# Fitting a nanobody to a Lactococcus Spx-like protein

The surface this nanobody covers on its target, an Spx-like protein from Lactococcus, is a patchwork of helices and loops, with hydrophobic side chains lying among acidic ones.

The target's sequence: MKMIKIYQKSSSNQSAECVTSWFKKRNIPYVVISKTSLCKEDIVRVLELSNKGFEEIIVSESKAPKLYSELRSSCDMDQISTEQMIQFILKNQQLLRSPITFDDRRLLIGYNNEDIRTFIPWRLR

The starting binder: QVQLQESGGGLVQPGGSLRLSCAASGFTFSTFDMSWVRQAPGEGREWVSYISGSTGEAYYARSVKGRFTIARDNVKNTLYLLMDSLKSDDTAVYYCARGFFYSRGSGFTKHWGQGTQVTVSS

Predicted complex (target, then binder):
């Protein structure tokens, strides 16, 4: 069975609380993915569900200037392989946006009251 | 100088197939990840697919997964996009790019071609 997964960093986050509260209030089951349980397969799934790939799932440079500087110090950004980028994100998850809610078909980054409704099972609508 | 030249676009009916090619020169093709991105009229550029240089592992946007296949030929320094079951929503200019797509200023993607037009209409 494909469960709704909610990635959230271990730090406090209002959007993550909004997402989990929204599902709890409606008795919609989900599983939380923490920093320690996030894996490559999760990142690949989220990339596949995105329209813009890595651009959609990582934070802006202003929110992670040291990490962007680290990426650039070794080479131009287009010289970084997809695999290297995934491994860098896994080791430096402040680069990854949070929360990320997904299943096998749907993706929501952050909290949006209208977009989160796409996760309501058809039988509960 | 890094050069990327796309070809193989054209007009096709829904359900049809096309193969896009991207000839690469000016860099060690086999060591770089390569990508296809597309831009529909009036839209921003959209990621389509990546292929790893080191492992050959391929990644696809959900909108094309199962219909498109990215491939590379490291002997001919050529990137391919095999497009099947084409839909009107696939109408766009398709670009070959070195690395993964990232649209923020001088950030990630510095090298892409001039594009090839794919038009899917009845």
């Amino acid at each position: 069975m494909k469960m709704i997964k909610i990635y959230q960093k271990s730090s406090s986050n209002q959007s993550a609380e909004c997402v989990t509260s929204w599902f709890k209030k409606r008795n919609i089951p989900y599983v939380v993915i923490s920093k320690t349980s996030l894996c490559k397969e999760d990142i690949v799934r989220v990339l596949e569900l995105s329209n813009k790939g890595f651009e959609e799932i990582i934070v802006s440079e202003s929110k992670a200037p040291k990490l962007y500087s680290e990426l650039r110090s070794s080479c131009d950004m287009d010289q970084i392989s997809t695999e290297q980028m995934i491994q860098f994100i896994l080791k430096n998850q402040q680069l990854l946006r949070s929360p990320i809610t997904f299943d096998d078909r749907r993706l929501l980054i952050g909290y949006n009251n209208e977009d989160i409704r796409t996760f309501i099972p058809w039988r509960l609508r | 100088q890094v050069q990327l030249q796309e070809s193989g676009g054209g007009l096709v009916q829904p359900g049809g197939s096309l193969r896009l090619s991207c000839a690469a020169s000016g860099f060690t093709f086999s060591t770089f990840d390569m990508s296809w991105v597309r831009q529909a009229p009036g839209e921003g550029r959209e990621w389509v697919s990546y292929i790893s240089g080191s492992t050959g592992e391929a990644y696809y946007a959900r909108s094309v997964k199962g219909r498109f296949t990215i491939a590379r030929d490291n002997v001919k320094n050529t990137l391919y996009l095999l497009m099947d079951s084409l839909k009107s929503d696939d109408t766009a200019v398709y670009y070959c790019a070195r690395g993964f797509f990232y649209s923020r200023g001088s950030g990630f993607t510095k090298h892409w071609g001039q594009g090839t037009q794919v038009t899917v209409s009845s």

Residues are numbered sequentially along each chain, not by an antibody scheme. All structures and binding changes here are computed, not measured in the lab. Each step makes one substitution in the baseline, the best design so far.

## Around the target's Asp78 and Val44

Does F32K weaken or strengthen binding? It weakens it, in the prediction. The binder's Phe32, in CDR1, rests against the target's Gln79. With lysine, no reliable pose emerges, so we can only infer that a flexible, charged chain replaces the flat ring poorly.

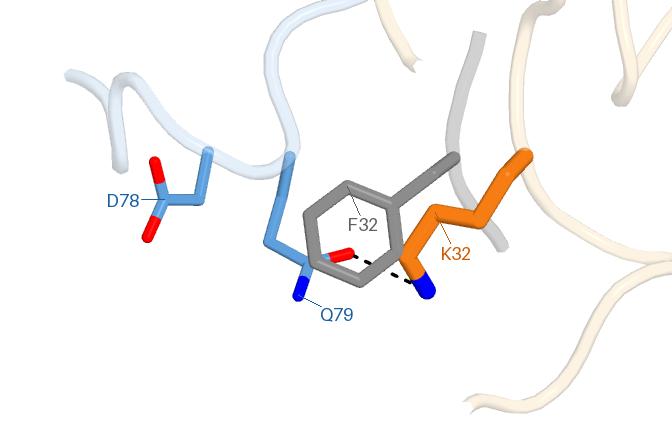
F32K beside the target's Asp78 and Gln79, with the old side chain gray, the new one orange and target residues blue. Only one of the repeated predictions is pictured each time, with dashes for its possible hydrogen bonds; only those that persist from model to model count as bonds in the text.

Does G99V favour binding or disfavour it? It is predicted to disfavour it strongly. Gly99, in the binder's CDR3, only grazes the target's Asp78, and the valine variant cannot be placed with confidence. The loop may need glycine's small size or backbone freedom.

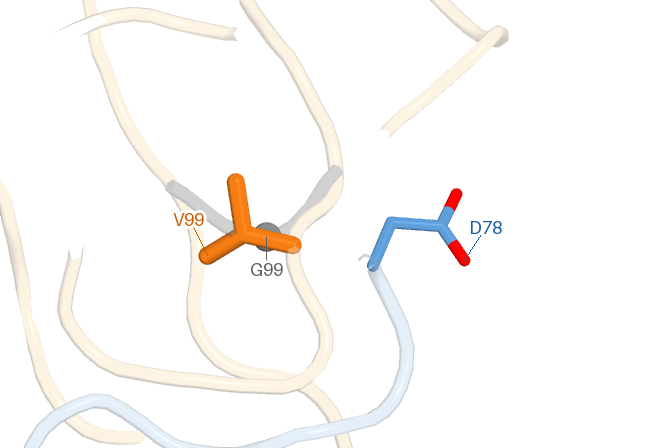
G99V laid onto the baseline's pose, near the target's Asp78.

Where does Y59R land relative to the baseline? Far below it in predicted binding. The binder's Tyr59, in CDR2, lies against the target's Val44 and Thr82. Arginine yields no convincing complex, perhaps because their methyl groups suit a ring better than a charge.

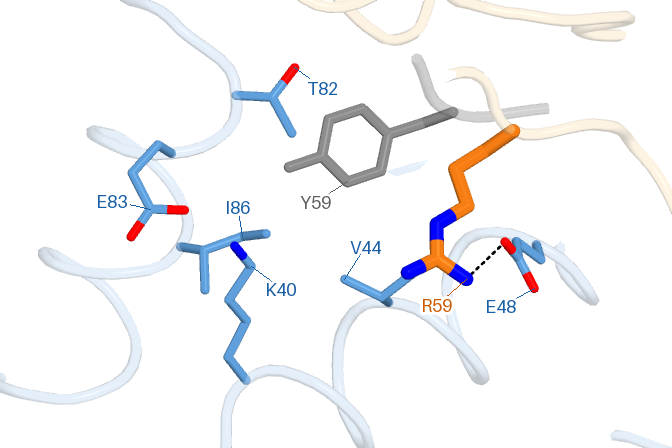
Y59R with target residues including Val44, Glu48 and Thr82.

Is G99K good or bad for binding? Bad, by the prediction. Lysine might seem a natural partner for the target's Asp78, which glycine hardly reaches, but no trustworthy pose supports that pairing. As with valine, there may be little room for a side chain.

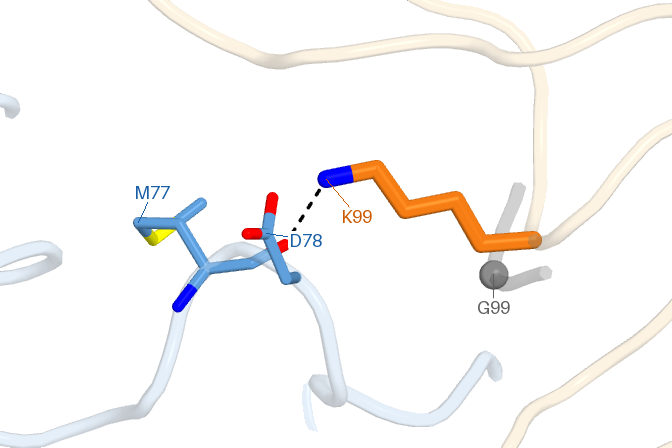
G99K near the target's Met77 and Asp78.

Suppose Y59D is introduced: what happens to binding? It is expected to weaken sharply. The ring covering the target's Val44 and Thr82 is gone, and the pose becomes uncertain. Since both charges fail here, lost packing is the likelier cause.

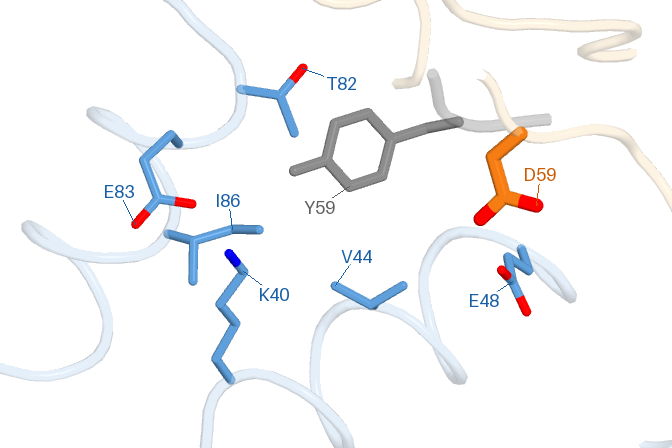
Y59D with target residues including Lys40, Val44 and Thr82.

## CDR3 and the patch around the target's Phe54

Can we tell whether F100Y damages or benefits the interface? Predicted binding suffers badly. The binder's Phe100 nestles among the target's Phe54, Ile80 and Met85. Tyrosine adds just a hydroxyl, yet gives no dependable pose, suggesting that this greasy patch resists extra length or polarity.

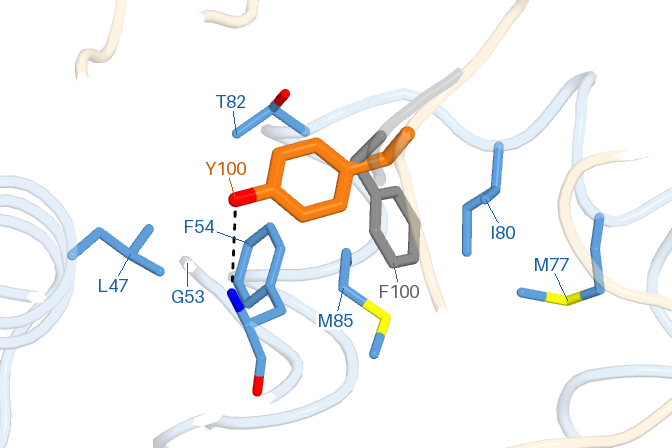
F100Y among target residues including Phe54, Ile80 and Met85.

Does S103W strengthen or weaken binding? Modelled binding weakens. The binder's Ser103 hydrogen-bonds to the target's Glu55 through both backbone and side chain. Tryptophan leaves the arrangement unresolved; either its bulk or the missing hydroxyl could be responsible.

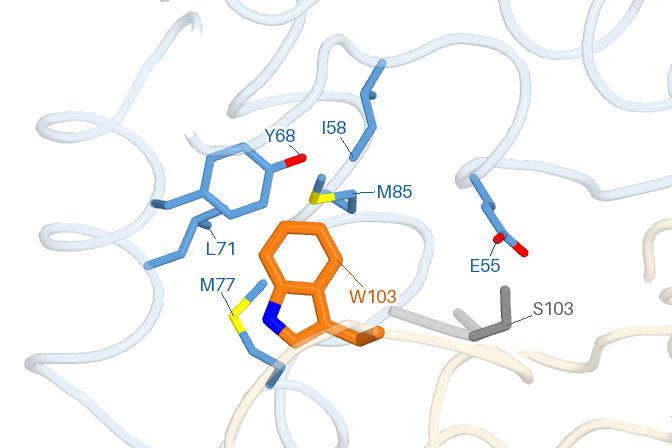
S103W laid onto the baseline's pose, with target residues including Glu55, Ile58 and Tyr68.

Does Y102F favour binding or disfavour it? It favours it in the prediction, and becomes part of the baseline. The binder's Tyr102 touches the target's Glu55 and Ile58 and hydrogen-bonds to its Tyr68. Phenylalanine gives up that bond, keeps both other contacts and adds the target's Phe54. Elsewhere, the binder's Arg62 loses a hydrogen bond to the backbone of the target's Arg105. Without its hydroxyl, the ring may settle against the hydrophobic surface well enough to outweigh both losses.

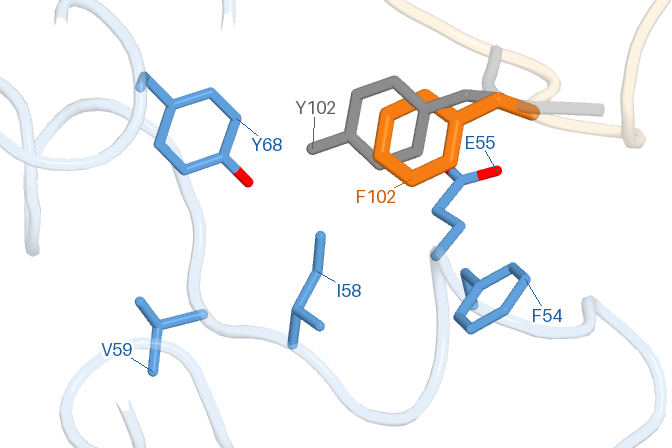
Y102F with target residues including Phe54, Glu55, Ile58 and Tyr68.

## Along the target's Asp78 to Thr82

Where does R98L land against this new baseline? Below it in computed binding. Arg98, in the binder's CDR3, forms a salt bridge with the target's Asp78. Leucine still touches that aspartate but cannot pair with its charge, which probably explains the drop.

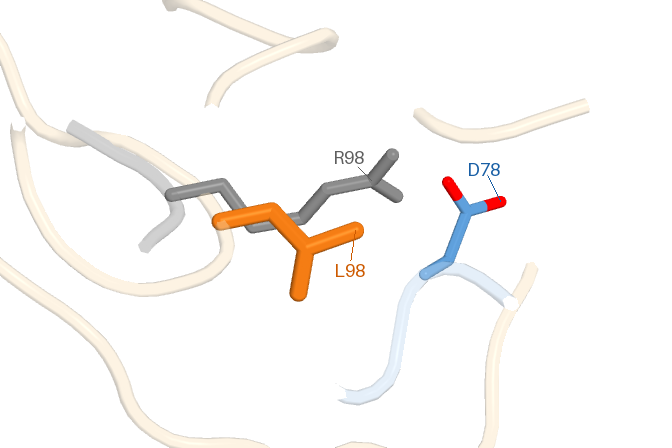
R98L beside the target's Asp78.

Good or bad for binding: F32Q? Very bad, the prediction says. In this baseline, the binder's Phe32 leans on the target's Asp78 and Gln79. Glutamine keeps the Gln79 contact and trades packing against Asp78 for a hydrogen bond to its backbone. Together with the lysine result, this suggests that the broad, nonpolar ring is worth more than a polar contact.

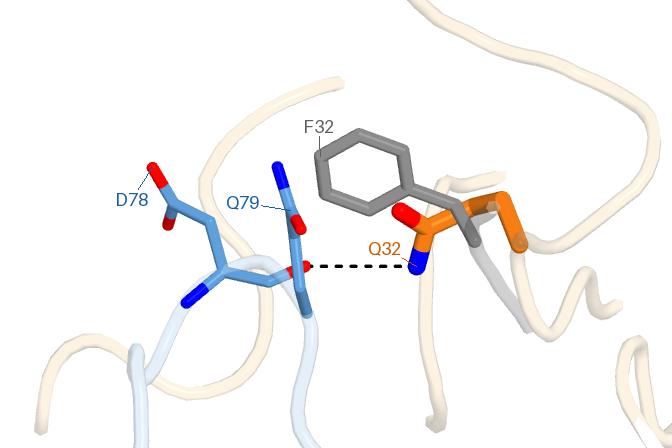
F32Q beside the target's Asp78 and Gln79.

Suppose the binder carries R98Y: how does binding respond? It is expected to weaken. Like leucine, tyrosine reduces the salt bridge with the target's Asp78 to simple contact. The binder's Tyr50 gains a hydrogen bond to the backbone of the target's Phe54, while the binder's Phe102 stops packing against the target's Glu55. The missing positive charge looks like the common cause.

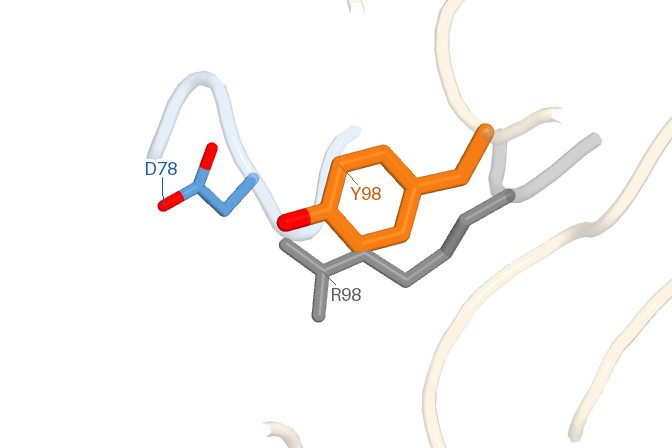
R98Y beside the target's Asp78.

Can we tell whether D33N benefits or damages the interface? Computed binding suffers greatly. Asp33, in the binder's CDR1, touches the target's Ser81 and hydrogen-bonds to both the backbone and side chain of its Thr82. Asparagine is nearly the same shape but finds no reliable pose. Those bonds may need a charged carboxylate, with two oxygens to accept them.

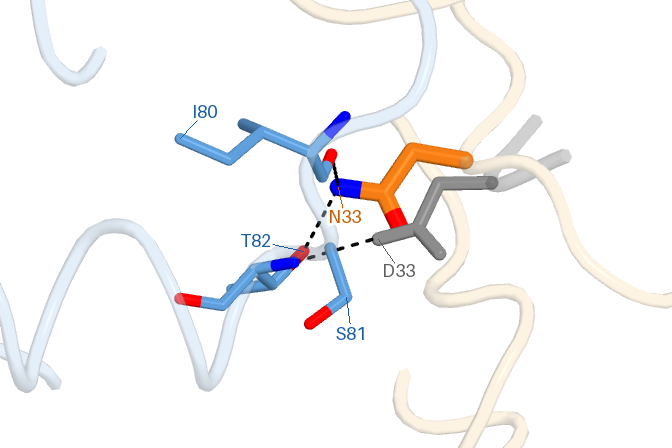
D33N near the target's Ile80, Ser81 and Thr82.

Does D33G weaken or strengthen binding? It weakens predicted binding severely. Glycine has no side chain to offer the target's Ser81 and Thr82, and the complex is again uncertain. That fits a specific need for aspartate's chemistry.

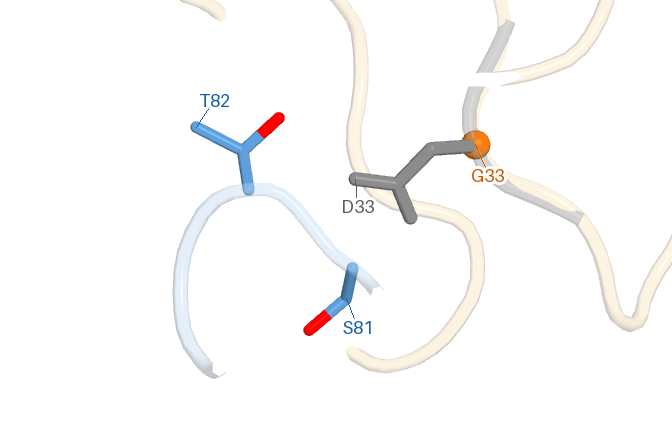
D33G laid onto the baseline's pose, near the target's Ser81 and Thr82.

## The hydrophobic patch and the CDR1 rim

Does F100I favour binding or disfavour it? It is predicted to favour it, and joins Y102F in the baseline. The binder's Phe100 by now contacts the target's Phe54, Ile80, Ser81 and Met85; isoleucine keeps only Phe54 and Met85. Meanwhile, the binder's Tyr50 gains packing against the target's Leu47 and a hydrogen bond to the Phe54 backbone, though the binder's Phe102 loses its packing with the target's Glu55. A smaller, still nonpolar side chain may let its neighbours seat better, which would also fit tyrosine's poor showing at position 100.

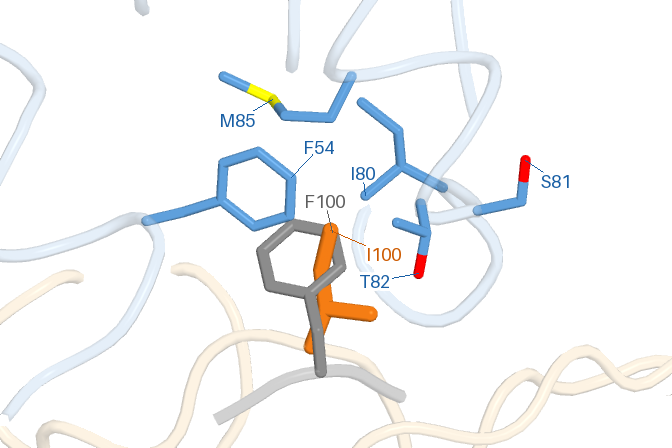
F100I among target residues including Phe54, Ile80 and Met85.

Where does T31D land relative to the baseline? About on par in predicted binding, so it is not kept. Neither threonine nor aspartate at this CDR1 position touches the target consistently. Elsewhere, the binder's Glu57 gains a salt bridge to the target's Lys40 but nears the like-charged Glu83 there. The binder's Trp47 loses some contact with the target's Ser50 and Asn51, and the binder's Arg62 escapes the like charge of the target's Arg105. These shifts may roughly cancel.

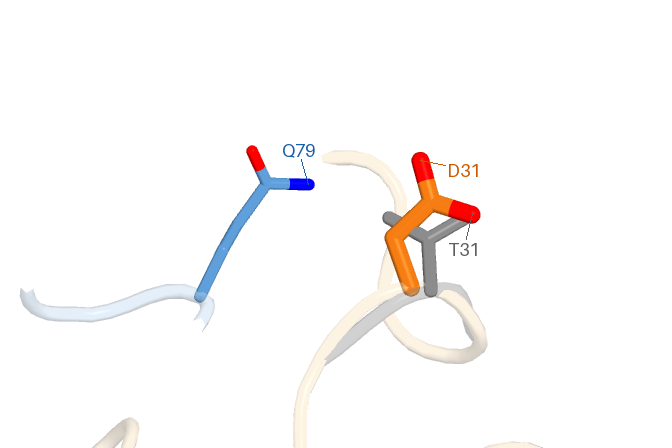
T31D near the target's Gln79.

## The whole interface

The best design carries F100I+Y102F. Its predicted binding is far better than the starting binder's, although confidence in the modelled interface is only moderate.

Its sequence: QVQLQESGGGLVQPGGSLRLSCAASGFTFSTFDMSWVRQAPGEGREWVSYISGSTGEAYYARSVKGRFTIARDNVKNTLYLLMDSLKSDDTAVYYCARGIFFSRGSGFTKHWGQGTQVTVSS

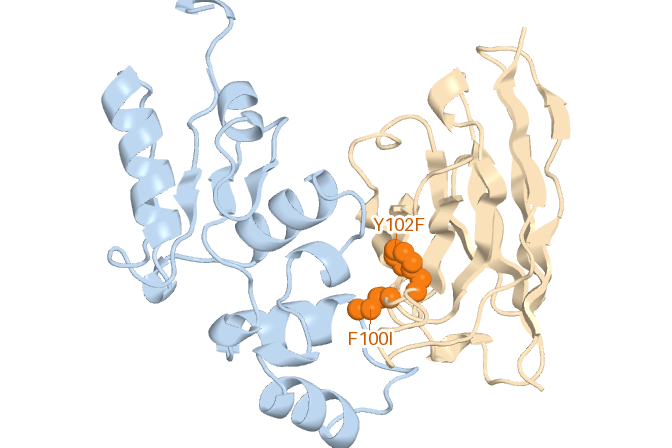
The final complex, with the target pale blue, the binder pale orange and the side chains of F100I+Y102F as orange spheres.

What does this target want? In the binder's CDR3, the predictions favour nonpolar side chains without hydroxyls: a compact isoleucine at 100, against the target's Phe54 and Met85, and phenylalanine at 102. That ring's exact seat is less certain, since in the final model it rests on the target's Lys52.

Around them, the predictions favour keeping the binder's aromatic Phe32 and Tyr59 for packing, Asp33 for hydrogen bonds to the target's Thr82, and Arg98 for its salt bridge with the target's Asp78. The binder's Trp47, Tyr50, Arg62 and Lys65 also line the modelled interface, but are untested. The changes to avoid, on these predictions, are adding bulk at the binder's Gly99 or Ser103, swapping its packing rings for polar or charged groups, and removing the charge from its Asp33 or Arg98.